# Fitting a helical minibinder to a STAS domain

A mostly helical protein surface poses a problem of both shape and solvation: a binder must cover exposed nonpolar groups while repaying the polar groups that it strips of water. Here that surface belonged to a STAS domain-containing protein from Planctomycetaceae, and its partner was a 92-residue minibinder. All structures and effects on binding described below were inferred by computation, and none was observed experimentally.

Target sequence: MTDLSKHFHLYKRGKLTLIGFDARHLDDPTIAADCLDRLLELVDSHQCEVLVVDLMDVKVVSSWILGVLAAVKRHGIDVELYHPTAELRDVLATTHLDNLLHIRHDKQTDETS

Starting binder sequence: SKELKKLFEELLKAFNEGIDSDDFSKAFPVAERIFKILSKKSKKKFSKEIKKYKKAVKKAKKLNKKDEDIALIFFTIVLNFLIFLFKYEKNQ

Here is the predicted structure of the unmutated complex.
């Protein structure tokens, strides 16, 4: 069992840091502020240049998550989103947040029936 | 409507400027103009979302927190409203 904070799971440390978020994200400003503080500590301690966020387990993305990630980018860390839902992609495009939070793509293996 | 679309673009501009400056206060007058239009169109349909927005802004203005924490709260409030408006326009 990985022992992570209740806000995110750390999968890889260093210049490129990979995290995931718990599926239990709530619309609570206290949670968001604490999450931001913990995330900034993580990126600073690892001399992170790129933070990759795996959103596979996040079915409903709250605006708090986007706000935390935008704040990390403002701190000087490149932020990339991995496996965002179609709904999140629409939000990012409409709000222009995709200029700030870049969608990370794997090698495409699209099969269309 | 053309008027709502222009105000949505103004709100987006204020939102994005707020990200750059950590100051989302330019968004608040634009949101008020949007509220007036939405209330005129259908008070019943939009009153819950307008009330939710106004309550959140009032609460955030009373908080004694770091500037970056307050900016995060306002980011979230304005983004939630933008998402609501986007979904409304998409369903028209």
């Amino acid at each position: 069992m990985t022992d992570l904070s209740k806000h995110f799971h750390l999968y890889k440390r260093g210049k490129l840091t990979l995290i995931g978020f718990d599926a239990r994200h709530l619309d609570d400003p206290t949670i968001a502020a604490d999450c931001l503080d913990r995330l900034l500590e993580l990126v600073d301690s690892h001399q992170c240049e790129v933070l990759v966020v795996d959103l596979m387990d996040v079915k409903v993305v709250s605006s708090w998550i986007l706000g935390v990630l935008a704040a990390v980018k403002r701190h000087g860390i490149d932020v990339e989103l991995y496996h965002p839902t179609a709904e999140l992609r629409d939000v990012l495009a409409t709000t222009h947040l995709d200029n700030l939070l870049h969608i990370r793509h794997d090698k495409q293996t699209d099969e269309t029936s | 409507s053309k008027e709502l679309k222009k105000l949505f673009e103004e709100l987006l501009k204020a939102f994005n400027e707020g990200i750059d400056s950590d100051d989302f206060s330019k968004a608040f007058p634009v949101a008020e103009r949007i509220f007036k239009i939405l209330s005129k169109k259908s008070k019943k349909k939009f009153s819950k979302e307008i009330k939710k927005y106004k309550k959140a802004v009032k609460k955030a203005k009373k908080l004694n927190k770091k500037d970056e924490d307050i900016a995060l709260i306002f980011f979230t409030i304005v983004l939630n409203f933008l998402i609501f408006l986007f979904k409304y326009e998409k369903n028209q």

In the starting model, binder helix 4 lay against the target's helical stretch from S63 to A70, binder helix 1 ran past target T94 to L97, and salt bridges dotted the margins. Each round mutated the working design, meaning the best binder so far, and was judged against it.

## Helix 4 and the end of helix 1

When F86Q was modeled in the first round, the stability of the complex was essentially unaffected. The phenylalanine, on binder helix 4, had rested on target D90 and T94, whereas glutamine gave up D90 but touched and hydrogen-bonded to T94. This polar edge apparently accepted either chemistry, and the starting sequence remained the working design.

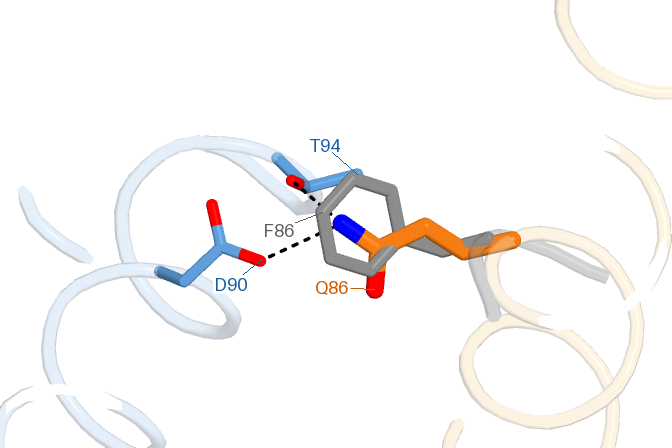
F86Q beside target D90 and T94, with the old side chain in gray, the new one in orange and target residues in blue. These views use one predicted model apiece and draw its polar contacts as dashes; the text goes by what most predictions agree on, which may be fewer bonds.

I73M, also on helix 4, presumably made the binder far inferior to the working design. Isoleucine had packed against target P29 and W64, and with methionine no reliable pose emerged. A compact, branched side chain may suit these two rigid rings better than a long, flexible one.

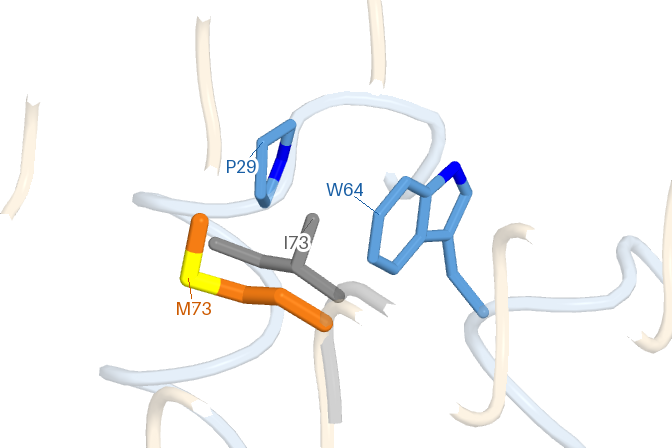
I73M with target P29 and W64.

The I19E/L72V variant was predicted to bind much more weakly, and it could not be placed with confidence. I19, on binder helix 1, had hydrogen-bonded through its backbone to target R74, while L72 of helix 4 had lain against target A32, W64, G67 and V68. Either the new charge or the shorter reach of valine could have been responsible.

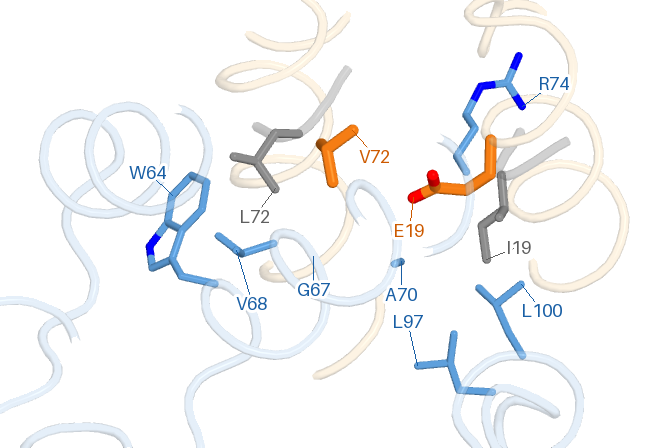
I19E/L72V laid onto the earlier pose, with target W64, G67, V68, R74 and L100 among the surrounding residues.

Modeling F75W greatly destabilized the complex and left its arrangement uncertain. The phenylalanine of helix 4 had covered target L66, G67, A70 and L97, where the small glycine and alanine leave room for a ring. Tryptophan's larger indole plausibly exceeded that space.

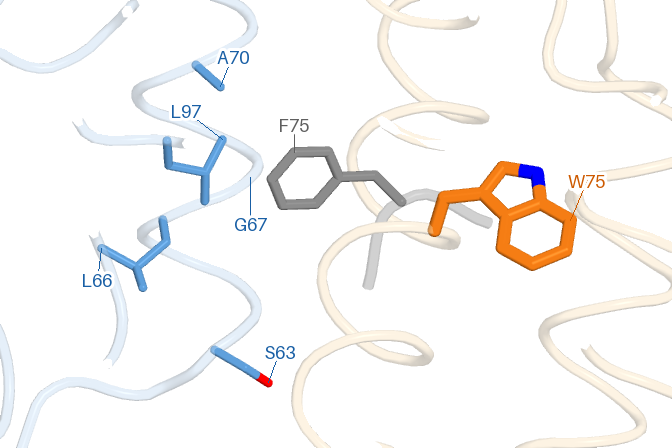
F75W with target S63, L66, G67, A70 and L97.

D20E, at the end of helix 1, was predicted to leave the binder far behind the working design. Residue 20 lost its backbone hydrogen bond to target R74 and only grazed it. The salt bridge from binder K66 to target D37 also disappeared, as did the contact of binder L72 with target V68. Binder D69 moved away from the like-charged D37, evidently without compensating. Since the mutation conserved charge, local geometry was the likelier cause.

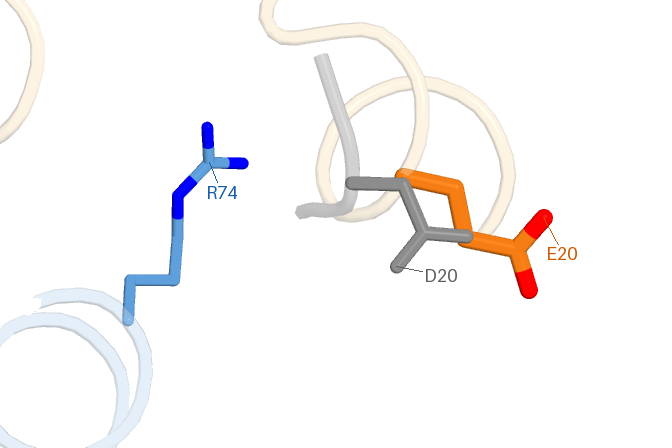
D20E beside target R74.

The I19N/L72V variant was expected to bind far worse, again with no dependable pose. Residue 19, whose backbone had engaged target R74, was this time polar but neutral, so a new charge could not explain both losses. Shortening L72 against target W64 and V68 was common to the two variants, but so was removing a nonpolar side chain at 19.

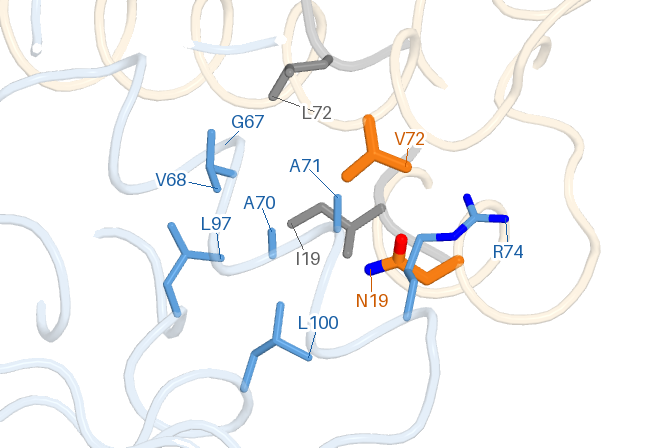
I19N/L72V near target G67, V68, A70, A71, R74, L97 and L100.

When E68K/I73L was modeled, the complex was strongly destabilized and no convincing arrangement remained. On helix 4, E68 had merely brushed target L40, while I73 had met target P29 and W64. Together with I73M, the result hinted that isoleucine's shape mattered, although the charge reversal could also have contributed.

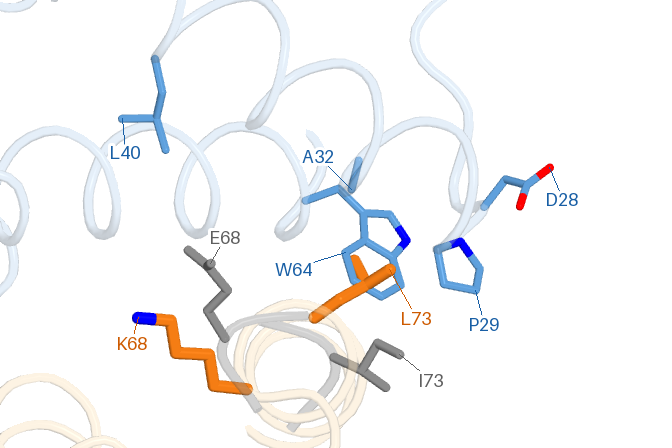
E68K/I73L laid onto the earlier pose, with target D28, P29, A32, L40 and W64.

## Contacts around target T94 to L97

N16F/N80D presumably made the binder much poorer than the working design, and its placement was unresolved. N16 of helix 1 had touched target H96, and N80 of helix 4 had hydrogen-bonded to target S63. Phenylalanine added bulk without hydrogen-bonding groups, while aspartate replaced an amide with a charge that is costly to bury. Their effects could not be separated.

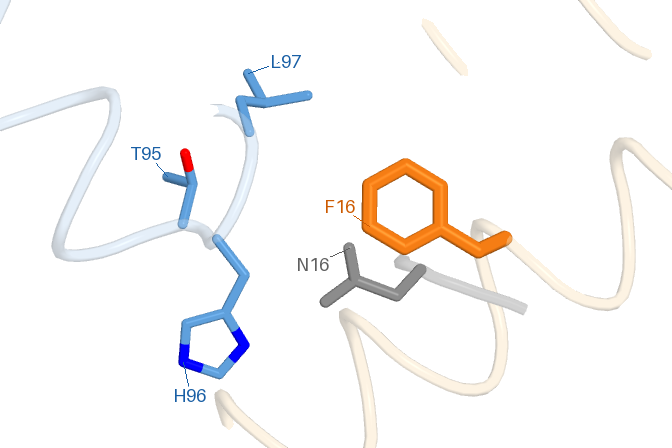
N16F laid onto the earlier pose, beside target T95, H96 and L97.

The F8M variant was predicted to bind better, and it became the working design. The phenylalanine on helix 1 had leaned on target T94, yet methionine kept no persistent target contact. Elsewhere, binder E68 gained packing against target L36 and H75 and a hydrogen bond to H75, while binder F86 left target D90. Removing the ring may have let the binder settle differently, though the local contacts did not explain the gain.

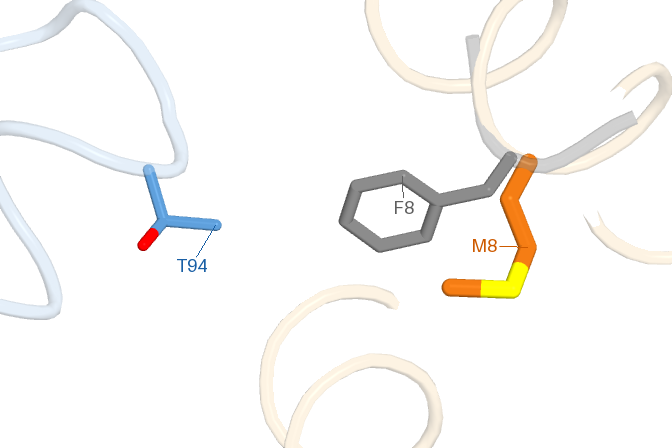
F8M near target T94.

Modeled on this new background, I77M sharply destabilized the complex. Neither side chain at this helix 4 position made lasting contact with the target, but binder E68 lost its recent contacts with target L36 and H75, and binder A56 met target P29. The effect was presumably indirect, perhaps passing through the packing of the binder's own helices.

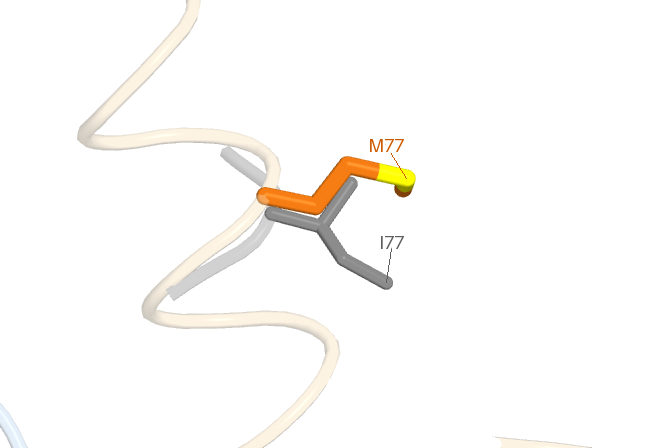
I77M, with no target residue close enough to be drawn.

L12V/N16H, on helix 1, was predicted to make the binder superior to the working design, and both mutations were carried forward. L12 had touched target T95 and H96, of which valine retained only H96. N16 had by then only skimmed those residues, whereas histidine hydrogen-bonded to the backbone of target T95 and packed against H96 and L97. Binder E68 lost target H75, and binder D69 left the like-charged target D37. Histidine's combination of a flat ring and polar nitrogens plausibly suited this site, but neither mutation was tested alone.

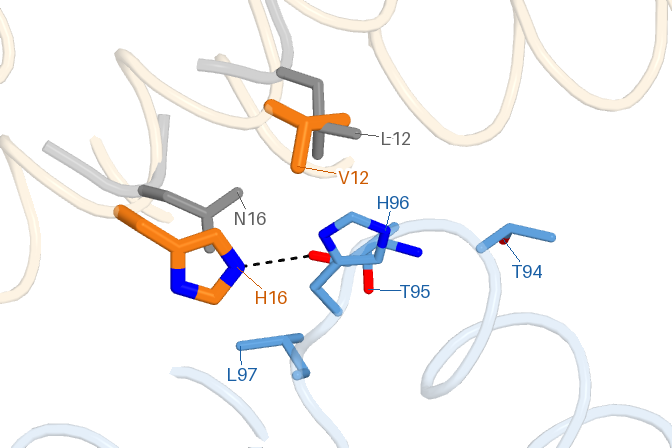
L12V/N16H with target T94, T95, H96 and L97.

## The center of helix 4 and the margin at target R74

The L79T variant was computed to bind worse. The leucine of helix 4 had spanned target S63, L66, T95 and L97, while threonine reached only S63. Binder L82 gained contact with target T95 and binder I19 regained its backbone bond to target R74, but these apparently did not make up for the lost nonpolar packing.

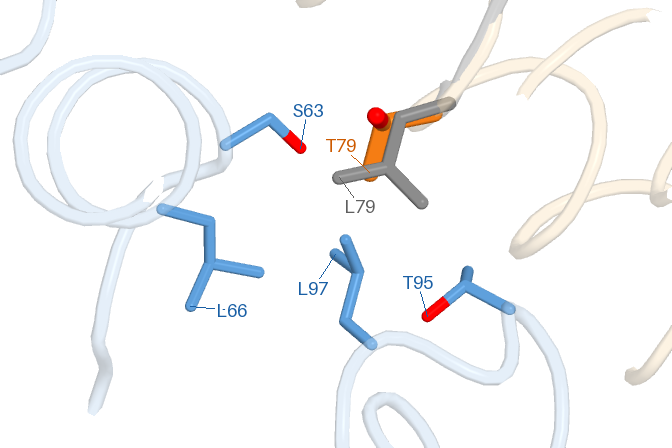
L79T with target S63, L66, T95 and L97.

When D20Q/F75N was modeled, the complex was severely destabilized. Glutamine preserved the backbone bond to target R74, but asparagine exchanged the ring's broad packing for a hydrogen bond to the backbone of target G67. Binder L72 and I73 both left target W64, and binder N80 lost its bond to target S63, despite new contacts near target D27 and P29. The missing ring was the more apparent cause, although the pairing prevented a firm assignment.

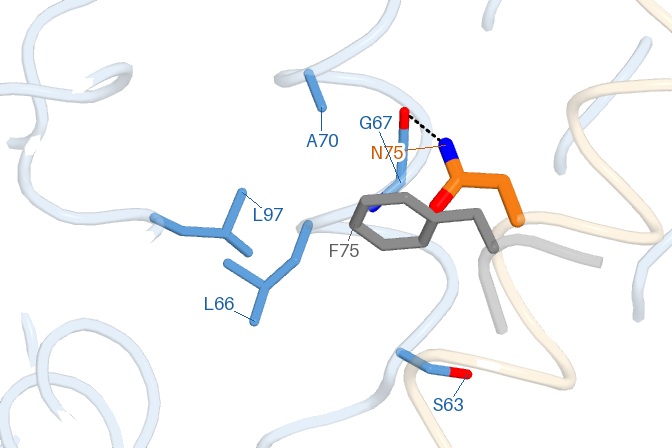
F75N with target S63, L66, G67, A70 and L97.

D22E/F75M was predicted to leave the binder far weaker than the working design. In the binder loop after helix 1, glutamate kept the packing and salt bridge that D22 had made with target R74. Methionine, however, touched only G67 of the target patch that F75 had covered. Binder L72 lost target W64, I73 lost target P29, and the K66 salt bridge broke, against a few gains elsewhere. Nonpolar character alone seemed insufficient at 75, with the caveat that D22E was also present.

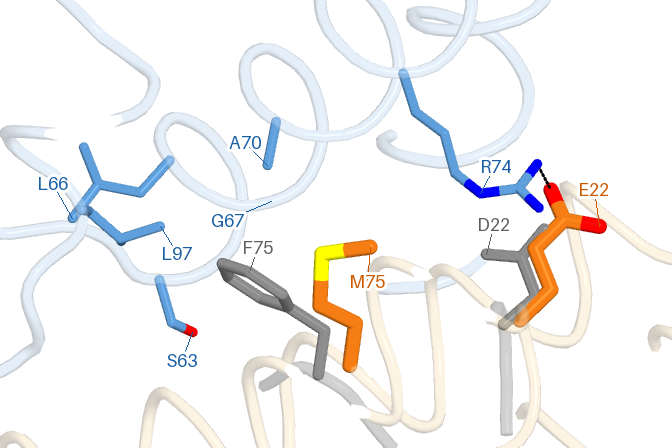
D22E/F75M with target S63, L66, G67, A70, R74 and L97.

The I19V/L38I variant was expected to bind less well. In the working design I19 rested on target L100, whereas the shorter valine made only glancing contact with L100 and R74. Position 38, on binder helix 2, had no stable target contact before or after. Reduced reach at 19 offered the simplest explanation, but an internal effect of L38I remained possible.

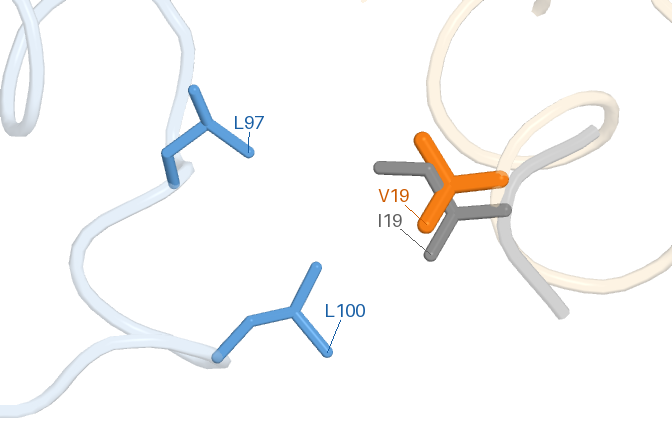
I19V near target L97 and L100.

Modeling T76V destabilized the complex. The threonine of helix 4 had sat against target S63 and W64, but valine met L66 and G67 as the binder shifted. Binder D69 gained contacts with target L36 and A71, while the D20 bond and D22 packing at target R74 were lost, along with the K66 salt bridge. Because the two side chains are nearly the same size, the hydroxyl may have helped set the helix's position.

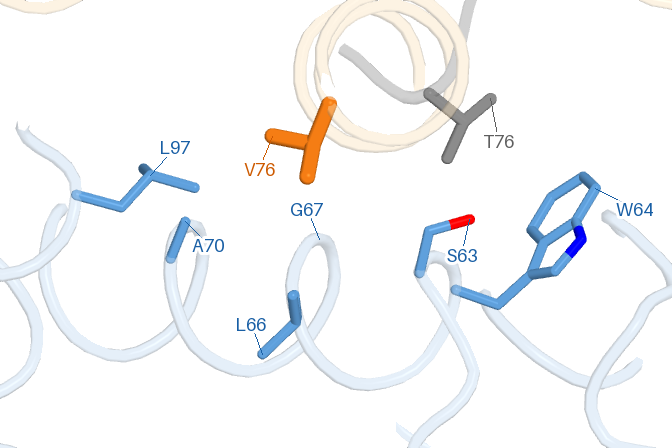
T76V with target S63, W64, L66, G67, A70 and L97.

L79F was expected to make the binder far inferior to the working design. Of leucine's target partners, phenylalanine retained only T95, and the pose moved. Binder D69 reached target L36 and H75, but binder F15 lost target L97, D20 lost target R74 and K66 lost target D37. Considered with L79T, this suggested a site fitted to leucine, which threonine underfilled and a ring overfilled.

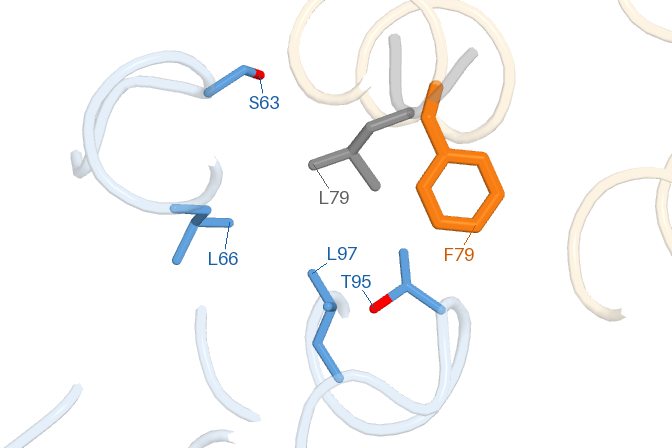
L79F with target S63, L66, T95 and L97.

The D20H/D22N variant was predicted to bind much worse, and it adopted a different pose. Histidine made no steady target contact in place of D20's backbone bond to target R74, and asparagine reduced the D22 salt bridge to a neutral hydrogen bond. Removing both carboxylates near the arginine plausibly loosened this margin.

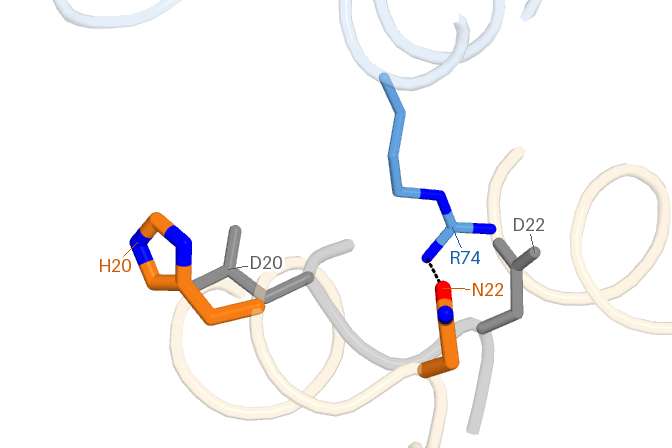
D20H/D22N beside target R74.

When F75Y/L79A was modeled, the complex was heavily destabilized and had no trustworthy pose. Both original side chains had packed on target L66 and L97. Tyrosine brought a hydroxyl to this largely nonpolar patch and alanine removed most of leucine's bulk, either of which could have undermined it.

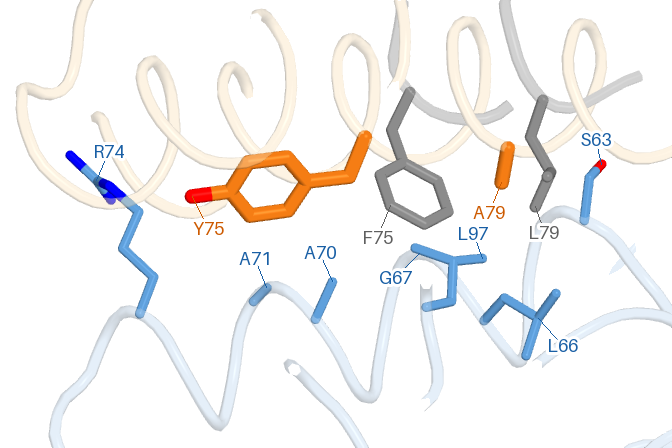
F75Y/L79A with target S63, L66, G67, A70, A71, R74 and L97.

## The interface as a whole

The best design overall carried F8M/L12V/N16H, all on helix 1. It was predicted to bind far better than the starting design, with a confidently modeled interface.

Final binder sequence: SKELKKLMEELVKAFHEGIDSDDFSKAFPVAERIFKILSKKSKKKFSKEIKKYKKAVKKAKKLNKKDEDIALIFFTIVLNFLIFLFKYEKNQ

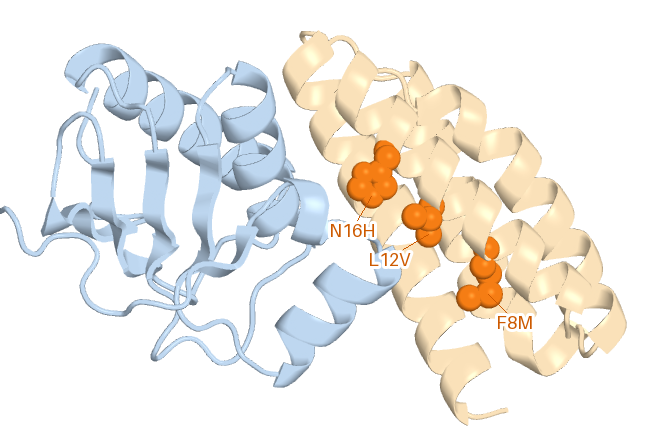
The final complex, with the target in pale blue, the binder in pale orange and side chains that differ from the start as orange spheres.

The predictions favored a closely fitted nonpolar center on binder helix 4: phenylalanine at 75 over target L66, G67, A70 and L97, leucine at 79 between target L66 and T95, and isoleucine at 73 against target P29 and W64. Leucine at 72 also covered target W64, although it was only ever changed alongside residue 19. Beside target S63, the models preferred threonine to valine at 76 and retained a hydrogen-bonding asparagine at 80.

On helix 1, they favored methionine over phenylalanine at 8, and valine at 12 together with histidine at 16 against target T95 to L97. F15 and I19 supplied nonpolar cover for target L97 and L100. At the margins, the preferred design placed aspartates at 20 and 22 near target R74 and lysine at 66 opposite target D37, while position 86 accepted either a ring or an amide.

The predictions argued against larger rings at 75 or 79, smaller or more polar side chains in that center, glutamate at 20, and methionine at 73 or even at 77, which did not steadily touch the target. On this surface, they favored matching side-chain shape over simply adding nonpolar bulk.